The starting design is an antibody Fv, with heavy (HC) and light (LC) variable domains, modelled against a mostly helical patch of a bacterial four helix bundle protein.

Target sequence: MAKNYENLNIWKKSIDFASFIYRTTKNFPREEFYGLVSQIRRAVVSISSNIAEGAGRGSKKEFSRFISIASGSLNEVEGQLHIASNLDYIKKEDFEKVLELIKDRGSMLGGFQKFLKK

Starting design: VH: QVQLVQSGAEVKKPGASVKVSCKASGYTFTKYAINWMRQAPGQGLEWMGWISRDFDQITYADKFQGRVTFTLDTSISTAYMELSRLRSDDTAVYYCAREDPDSGPAMAYWGQGTLVTVSS VL: DVVMTQSPLSLPVTLGQPASISCRSSQSALSPDGNNNLHWYLQKPGQSPQLLIYLGSNRASGVPDRFSGSGSGTDFTLKISRVEAEDVGVYYCMQLVGNSFTFGQGTKLEIK

Structure prediction before any mutation:
Amino acid sequence: MAKNYENLNIWKKSIDFASFIYRTTKNFPREEFYGLVSQIRRAVVSISSNIAEGAGRGSKKEFSRFISIASGSLNEVEGQLHIASNLDYIKKEDFEKVLELIKDRGSMLGGFQKFLKK
Amino acid sequence: QVQLVQSGAEVKKPGASVKVSCKASGYTFTKYAINWMRQAPGQGLEWMGWISRDFDQITYADKFQGRVTFTLDTSISTAYMELSRLRSDDTAVYYCAREDPDSGPAMAYWGQGTLVTVSS
Amino acid sequence: DVVMTQSPLSLPVTLGQPASISCRSSQSALSPDGNNNLHWYLQKPGQSPQLLIYLGSNRASGVPDRFSGSGSGTDFTLKISRVEAEDVGVYYCMQLVGNSFTFGQGTKLEIK
Repeated sequence: MAKNYENLNIWKKSIDFASFIYRTTKNFPREEFYGLVSQIRRAVVSISSNIAEGAGRGSKKEFSRFISIASGSLNEVEGQLHIASNLDYIKKEDFEKVLELIKDRGSMLGGFQKFLKK
Repeated sequence: QVQLVQSGAEVKKPGASVKVSCKASGYTFTKYAINWMRQAPGQGLEWMGWISRDFDQITYADKFQGRVTFTLDTSISTAYMELSRLRSDDTAVYYCAREDPDSGPAMAYWGQGTLVTVSS
Repeated sequence: DVVMTQSPLSLPVTLGQPASISCRSSQSALSPDGNNNLHWYLQKPGQSPQLLIYLGSNRASGVPDRFSGSGSGTDFTLKISRVEAEDVGVYYCMQLVGNSFTFGQGTKLEIK
């Protein structure tokens, strides 16, 4: 039963990551509020939303499909942060930290998906 | 359709405060910043600042810092501008305006204006 | 502080003739993404301002094609190819720098 996605580490980590991204993008230039900031925040929220949606579906096959969507959203965030870094919206050391967080979450989603396919 | 409807004209004495309301409709209120401007009789437009709930930011123009306060009541989709310690040169029409992301950060939707008269 | 200077401040024009309004800023309007954060508004008598041109050169919805904007960086121009009676009013440029907007002083367009 997929009732309690709140106990999943992938979900908890996705919530923490979304909060981190909201704080990071708060200092982006104002002209990006409806552009890059909004796009990054939509993508990072989609990670946790798809994990929760998948957990509610009642089959491992469907859950795995939503985990794939969550992984795609994580990749979207990474690409958008590379753009932000190239435009100097993020300090180099902060960008390197975010890339490590992305790698960690990507590994966890991949591991969870392998678990579901067994 | 996007609409911004402001409160009615006000007459105030020097030293008082005024609170102008701006009720929004036709869109998700918290998603877009609300800007405040004023225009003294026969004068140009002057930006006073802006507020955004979703971006968690308020900026006041330097001229008004310390005298102006912006607030939002999201339950009724209404923005407020309060200007304190009024002077006669605060007599102006006050406008709220919403930014439009399709036009960049330009202000595409304006309220009808609120005349505030400050006189002894 | 950003200083924006419009020229001329008063512009009498004969119906059907072209008009040109200049806006100069003390700081570049060009952002890292290549857009100019400079916009033009018209305030007709007794009305709220209306957006004419955004990001230097793009016409807002419903704005006739006789209006055009050009320029980049610190110098911008609004042109009206043939002035009509409905074009009477005060024209403002507006710039975003950092978190703040600044208006030019306005240019009053009148029919001779």

Residues are numbered sequentially along each chain, and those marked HC or LC belong to the binder. Target Y34, in a loop, is surrounded by HC Y32, A33, F55, E99 and P101. Target R30 forms a salt bridge with HC E99 and lies against HC W50 and LC L96. The second HC loop also meets target K26, F33 and V37, while LC D33 sits near target E32.

Every structure and binding effect described here is computed, not measured. Each step makes its changes on the running best, initially this design.

## Step 1: HC 101 and LC 96

Consider HC P101->L + LC L96->T. Does the pair raise, lower, or preserve binding? It is predicted to lower it sharply.

The proline rested against target Y34, and the leucine against target R30 and E31. The variant cannot be placed reliably on the target. A looser third HC loop or lost nonpolar contact could be responsible, but the two changes cannot be separated.

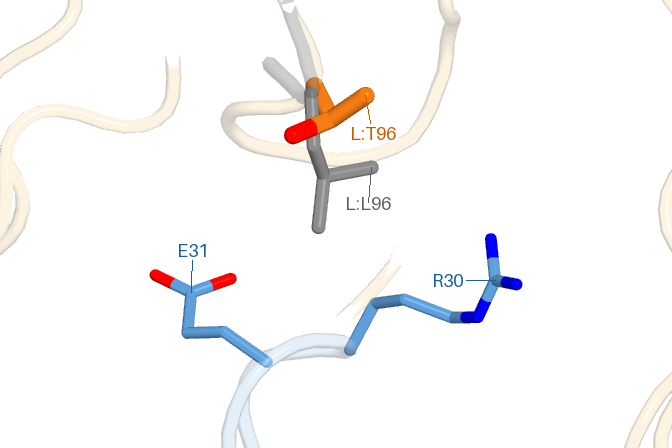
LC L96->T beside target R30 and E31, with the old side chain gray, the new one orange and target residues blue. These views use one predicted model apiece and draw its polar contacts as dashes; the text counts only contacts that most of the models share.

## Step 2: HC 32 and LC 98

After HC Y32->V + LC G98->Y, how well does this binder bind? Probably about as well as before, by the prediction.

Valine only grazes target Y34, where the HC tyrosine packed, and the new LC tyrosine finds no lasting partner. Elsewhere, HC Q57 gains contact with target K26 and HC P105 with target E31, perhaps compensating. The starting design remains the running best.

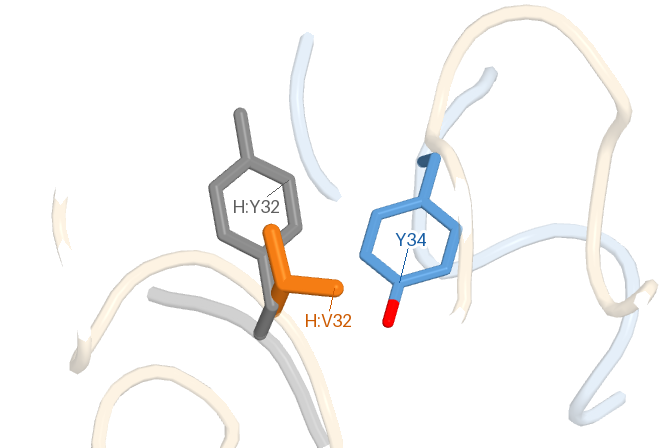
HC Y32->V beside target Y34.

## Step 3: HC 101

What does HC P101->E do to the binder's affinity? It raises the predicted affinity, and this variant becomes the running best.

Glutamate lies against target Y34 as proline did, while HC D56 loses its packing against target K26. These contacts do not explain the gain, though the third HC loop may prefer a more flexible or more polar residue here.

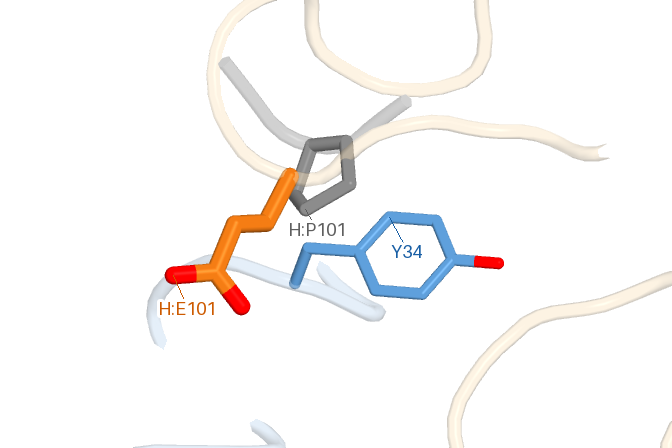
HC P101->E beside target Y34.

## Step 4: HC 31 and LC 56

Consider HC K31->D + LC G56->A. Is binding raised, lowered, or preserved? Computed binding falls a long way.

The lysine only brushed target Y34, and the glycine had no steady partner, yet no dependable bound arrangement emerges. The charge reversal or the added methyl group might disturb a loop, but the contacts leave the cause open.

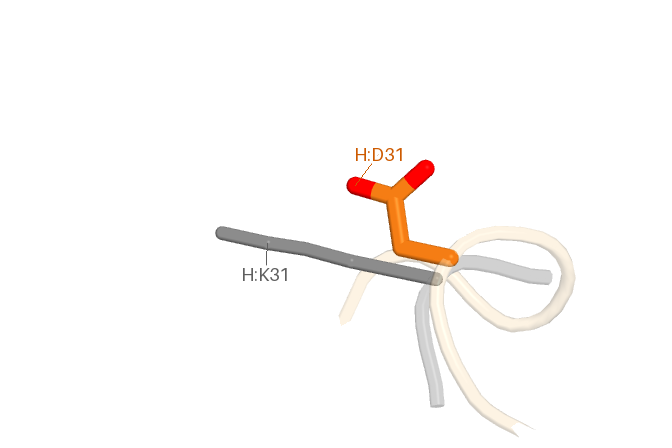
HC K31->D, with the variant laid onto the earlier pose and no target residue near enough to draw.

## Step 5: HC 100

After HC D100->Y, how well is the binder expected to bind? Probably less well than before.

Aspartate made glancing contact with target Y34, and tyrosine holds on to nothing, although HC D56 regains its packing against target K26. A large ring offers little unless it has a surface to cover.

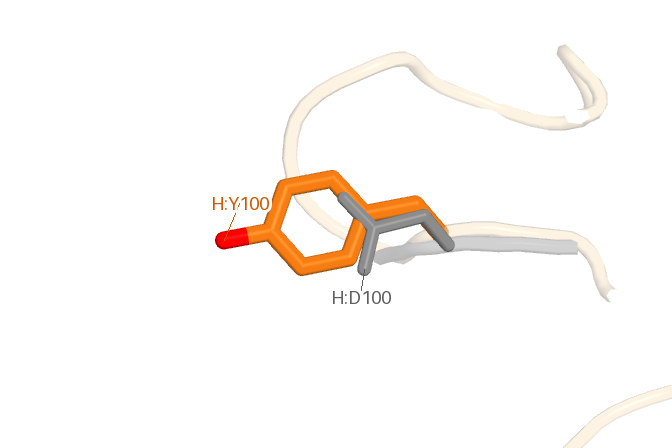
HC D100->Y, with no target residue near enough to draw.

## Step 6: HC 55

What does HC F55->I do to affinity? It greatly lowers the modelled affinity.

Phenylalanine spanned target F33, Y34 and V37, a nonpolar patch with two aromatic rings. With isoleucine, the binder has no trustworthy placement. Hydrophobicity alone seems insufficient, since a shorter, branched side chain probably cannot cover what the flat ring does.

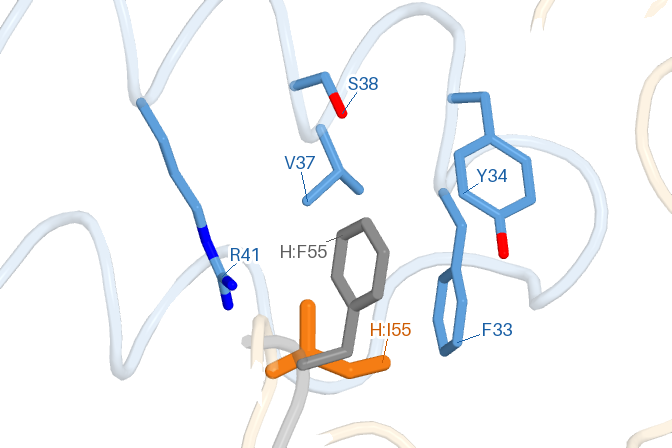
HC F55->I laid onto the earlier pose, near target F33, Y34, V37, S38 and R41.

## Step 7: LC 96

Consider LC L96->K. Does it raise, lower, or preserve binding? It lowers predicted binding.

Leucine sat against target R30 and E31. The binder now adopts a different pose, in which lysine touches target G56, hydrogen-bonds to its backbone and approaches the like charge of target R57. A positive charge may be unwelcome in the original spot beside target R30.

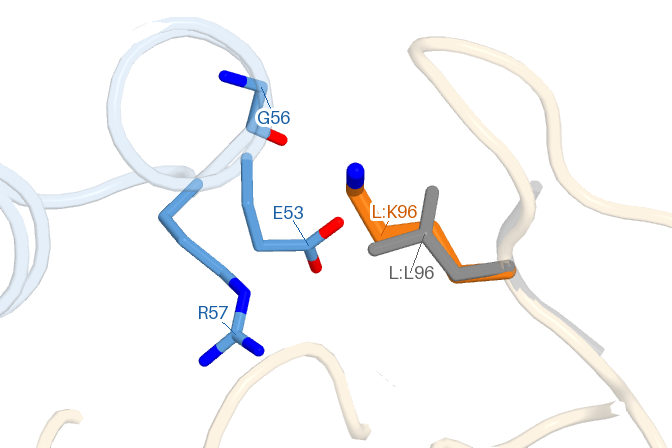
LC L96->K near target E53, G56 and R57, with the old binder laid onto the new pose.

## Step 8: HC 56

After HC D56->P, how well does this binder bind? The prediction is that it binds less well.

Aspartate held target K26 through a salt bridge and a backbone hydrogen bond. Proline, which has neither a charge nor a backbone NH, loses both. A new backbone hydrogen bond between HC D54 and target R41 apparently does not repay the loss.

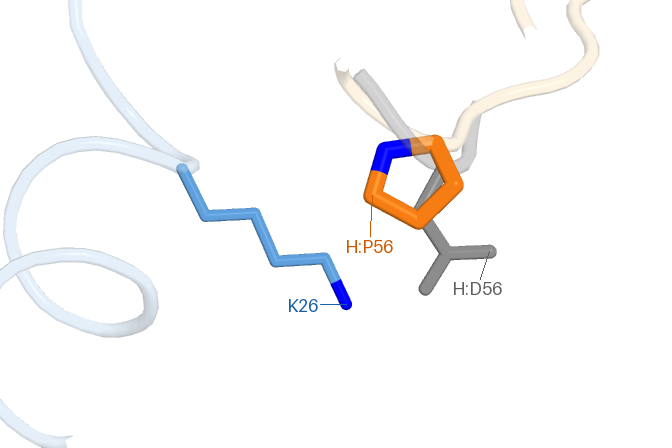
HC D56->P beside target K26.

## Step 9: HC 104

What does HC G104->P do to the binder's affinity? It lowers the computed affinity.

Proline presses against target Y34, which glycine hardly reached, and LC N99 and F101 close in on target R30. However, HC E101 loses its packing with target Y34, as does LC S31 with target E31. Stiffening the loop seems to trade existing contacts for less useful ones.

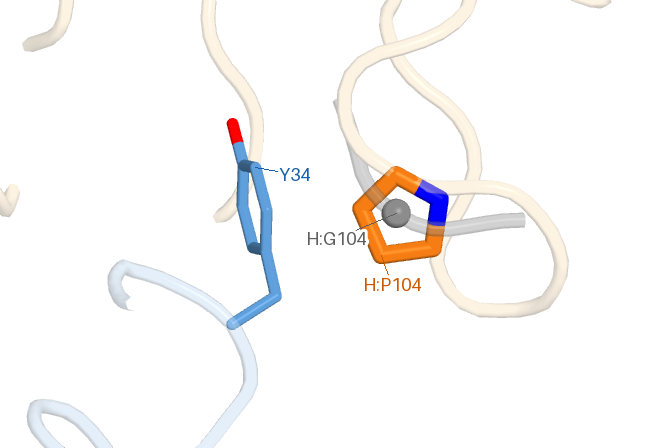
HC G104->P beside target Y34.

## Step 10: LC 33 and LC 99

Consider LC D33->S + LC N99->S. Does the pair raise, lower, or preserve binding? It is predicted to raise it, and both changes join HC E101 in the running best.

LC D33 placed a negative charge near target E32, whereas neutral serine lightly touches target E32, L87 and Y89. LC 99 skims target R30 both before and after, and LC P32 loses its packing with target Y89. Relief of repulsion is a plausible explanation, though neither change is tested alone.

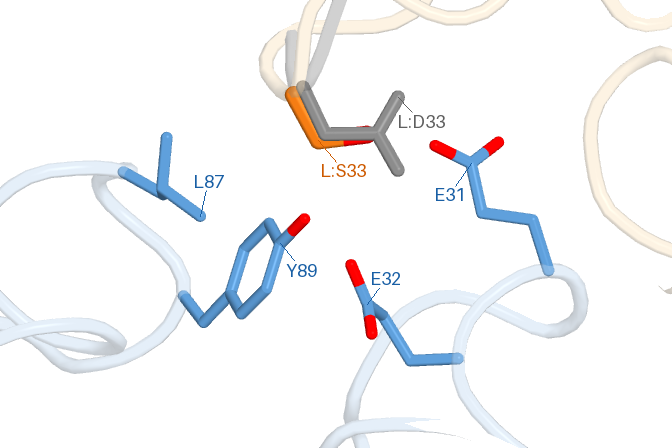
LC D33->S near target E31, E32, L87 and Y89.

## Step 11: HC 99 and LC 37

After HC E99->D + LC N37->F, how well is the binder expected to bind? Probably less well than the running best.

Aspartate keeps the salt bridge to target R30, along with the hydrogen bond and packing with target Y34. Phenylalanine makes fuller contact with target E31 than asparagine did. New hydrogen bonds also link HC N35 and LC S99 to target R30, and HC D54 to target R41. The contacts look richer, so they do not account for the decline.

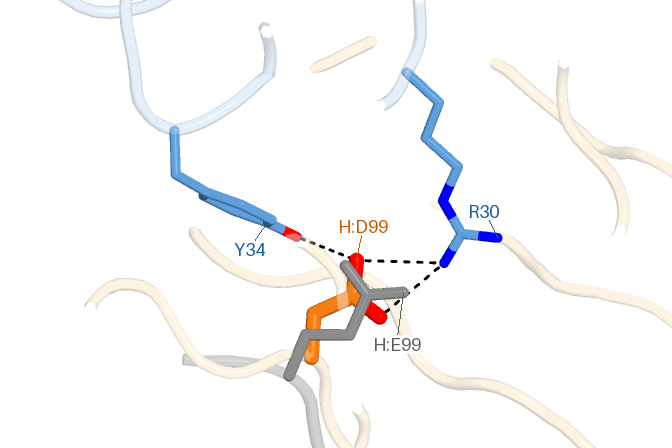
HC E99->D beside target R30 and Y34.

## Step 12: HC 55

What does HC F55->I do to affinity now that the two LC serines are present? Again, it steeply lowers the predicted affinity.

Without the ring across target F33, Y34 and V37, the complex once more has no reliable structure. The same result in two backgrounds suggests that the preference belongs to this position.

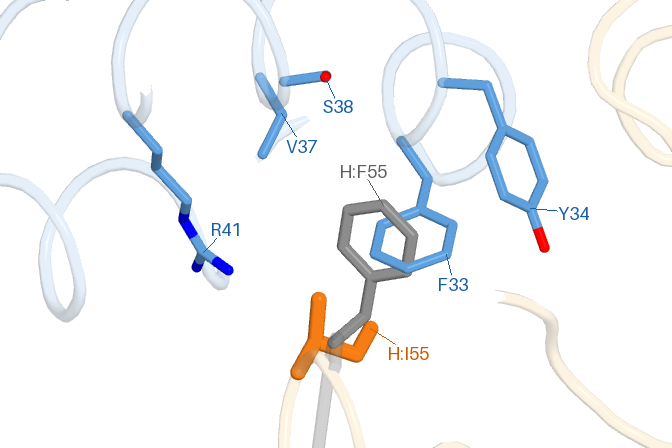
HC F55->I near target F33, Y34, V37, S38 and R41.

## Step 13: HC 55

Consider HC F55->M. Is binding raised, lowered, or preserved? Modelled binding is lowered, though less severely than with isoleucine.

Methionine keeps the contacts with target F33 and V37 but gives up target Y34. Its long, flexible side chain seems able to stand in for only part of the ring.

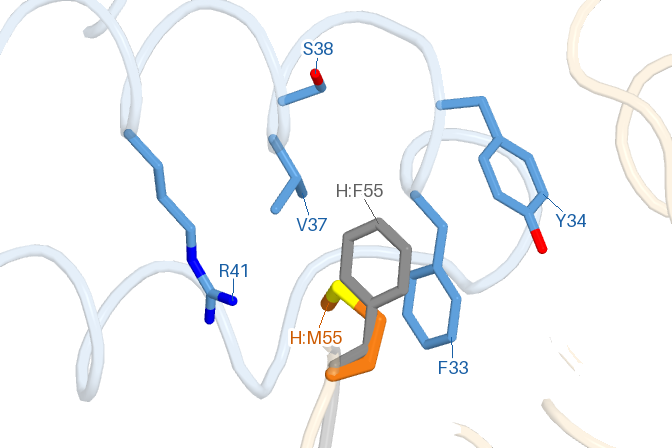
HC F55->M near target F33, Y34, V37, S38 and R41.

## Step 14: HC 100

After HC D100->L, how well does this binder bind? Far less well, according to the prediction.

Although aspartate was only at the fringe of target Y34, the leucine variant finds no convincing fit. Since tyrosine also fares poorly here, aspartate may help shape the third HC loop, positioning its neighbours HC E99 and E101.

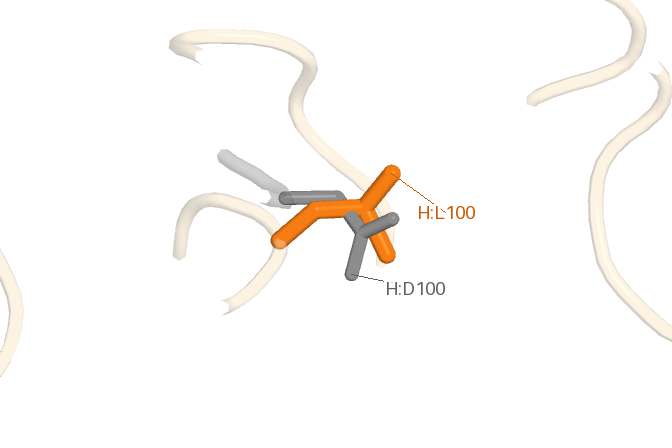
HC D100->L, with no target residue near enough to draw.

## Step 15: HC 55 and LC 96

What does HC F55->P + LC L96->I do to affinity? It lowers computed affinity by a wide margin.

The pair replaces both the ring over target F33, Y34 and V37 and the leucine against target R30 and E31, leaving the binder's placement uncertain. The other HC 55 variants make the missing ring a likely cause, but the LC change may contribute.

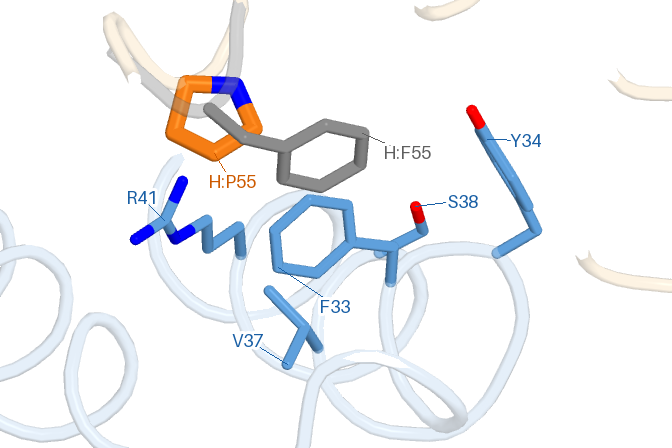
HC F55->P laid onto the earlier pose, near target F33, Y34, V37, S38 and R41.

## Step 16: LC 101

Consider LC F101->R. Does it raise, lower, or preserve binding? It is predicted to lower it drastically.

Phenylalanine just reached target R30, and with arginine no credible complex emerges. The new positive charge may repel target R30, or it may upset the nearby packing between HC and LC.

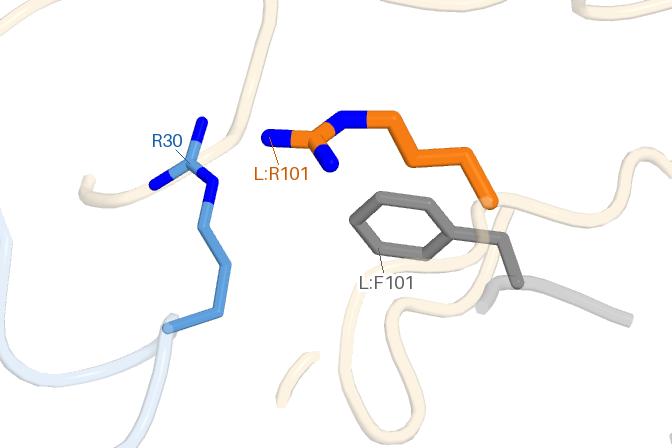
LC F101->R beside target R30.

## Step 17: HC 33

After HC A33->V, how well is the binder expected to bind? Probably better than before, and the change is kept.

Valine retains alanine's backbone hydrogen bond to target Y34 and adds packing against target R30 and F33. Its extra carbons appear to fill a small space at the centre of the interface.

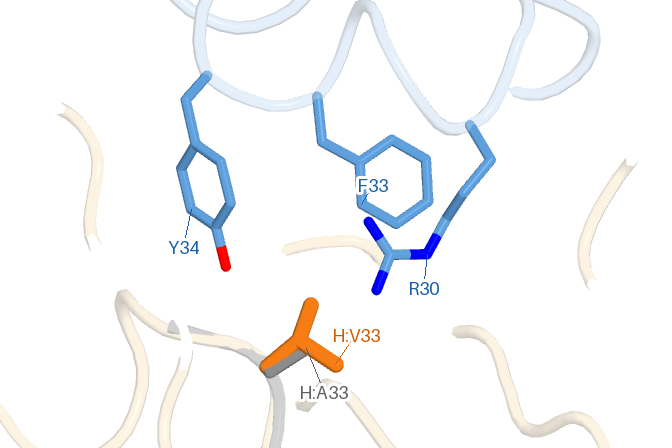
HC A33->V beside target R30, F33 and Y34.

## What the target wants

The best design overall carries HC A33->V + HC P101->E + LC D33->S + LC N99->S. It is predicted to bind far better than the starting design, and its interface is modelled with confidence.

Final design: VH: QVQLVQSGAEVKKPGASVKVSCKASGYTFTKYVINWMRQAPGQGLEWMGWISRDFDQITYADKFQGRVTFTLDTSISTAYMELSRLRSDDTAVYYCAREDEDSGPAMAYWGQGTLVTVSS VL: DVVMTQSPLSLPVTLGQPASISCRSSQSALSPSGNNNLHWYLQKPGQSPQLLIYLGSNRASGVPDRFSGSGSGTDFTLKISRVEAEDVGVYYCMQLVGSSFTFGQGTKLEIK

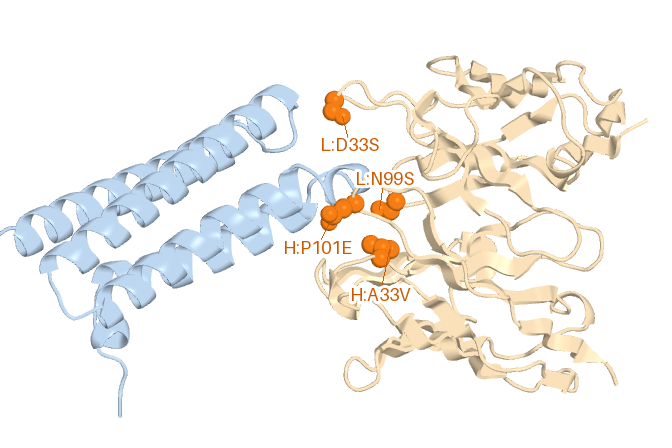
The whole final complex, with the target pale blue, the binder pale orange and side chains that differ from the start as orange spheres.

The predictions favor a binder built around target R30, F33 and Y34. At HC 55 they prefer phenylalanine, lying across target F33, Y34 and V37, to methionine and especially to isoleucine. Valine suits HC 33 better than alanine, and glutamate suits HC 101 better than proline. An acidic side chain at HC 99, glutamate in the best design, links target R30 and Y34, while HC W50 and LC L96 supply nonpolar surface around target R30.

Toward the edges, the predictions favor aspartate at HC 56 to pair with target K26, and serines at LC 33 and 99, tested together, which leave a neutral side chain near target E32.

They disfavor positive charges at LC 96 and 101 beside target R30, proline at HC 56 or 104, and tyrosine or leucine in place of HC D100. A residue that scarcely meets the target can still matter, and added contacts do not always bring better predicted binding.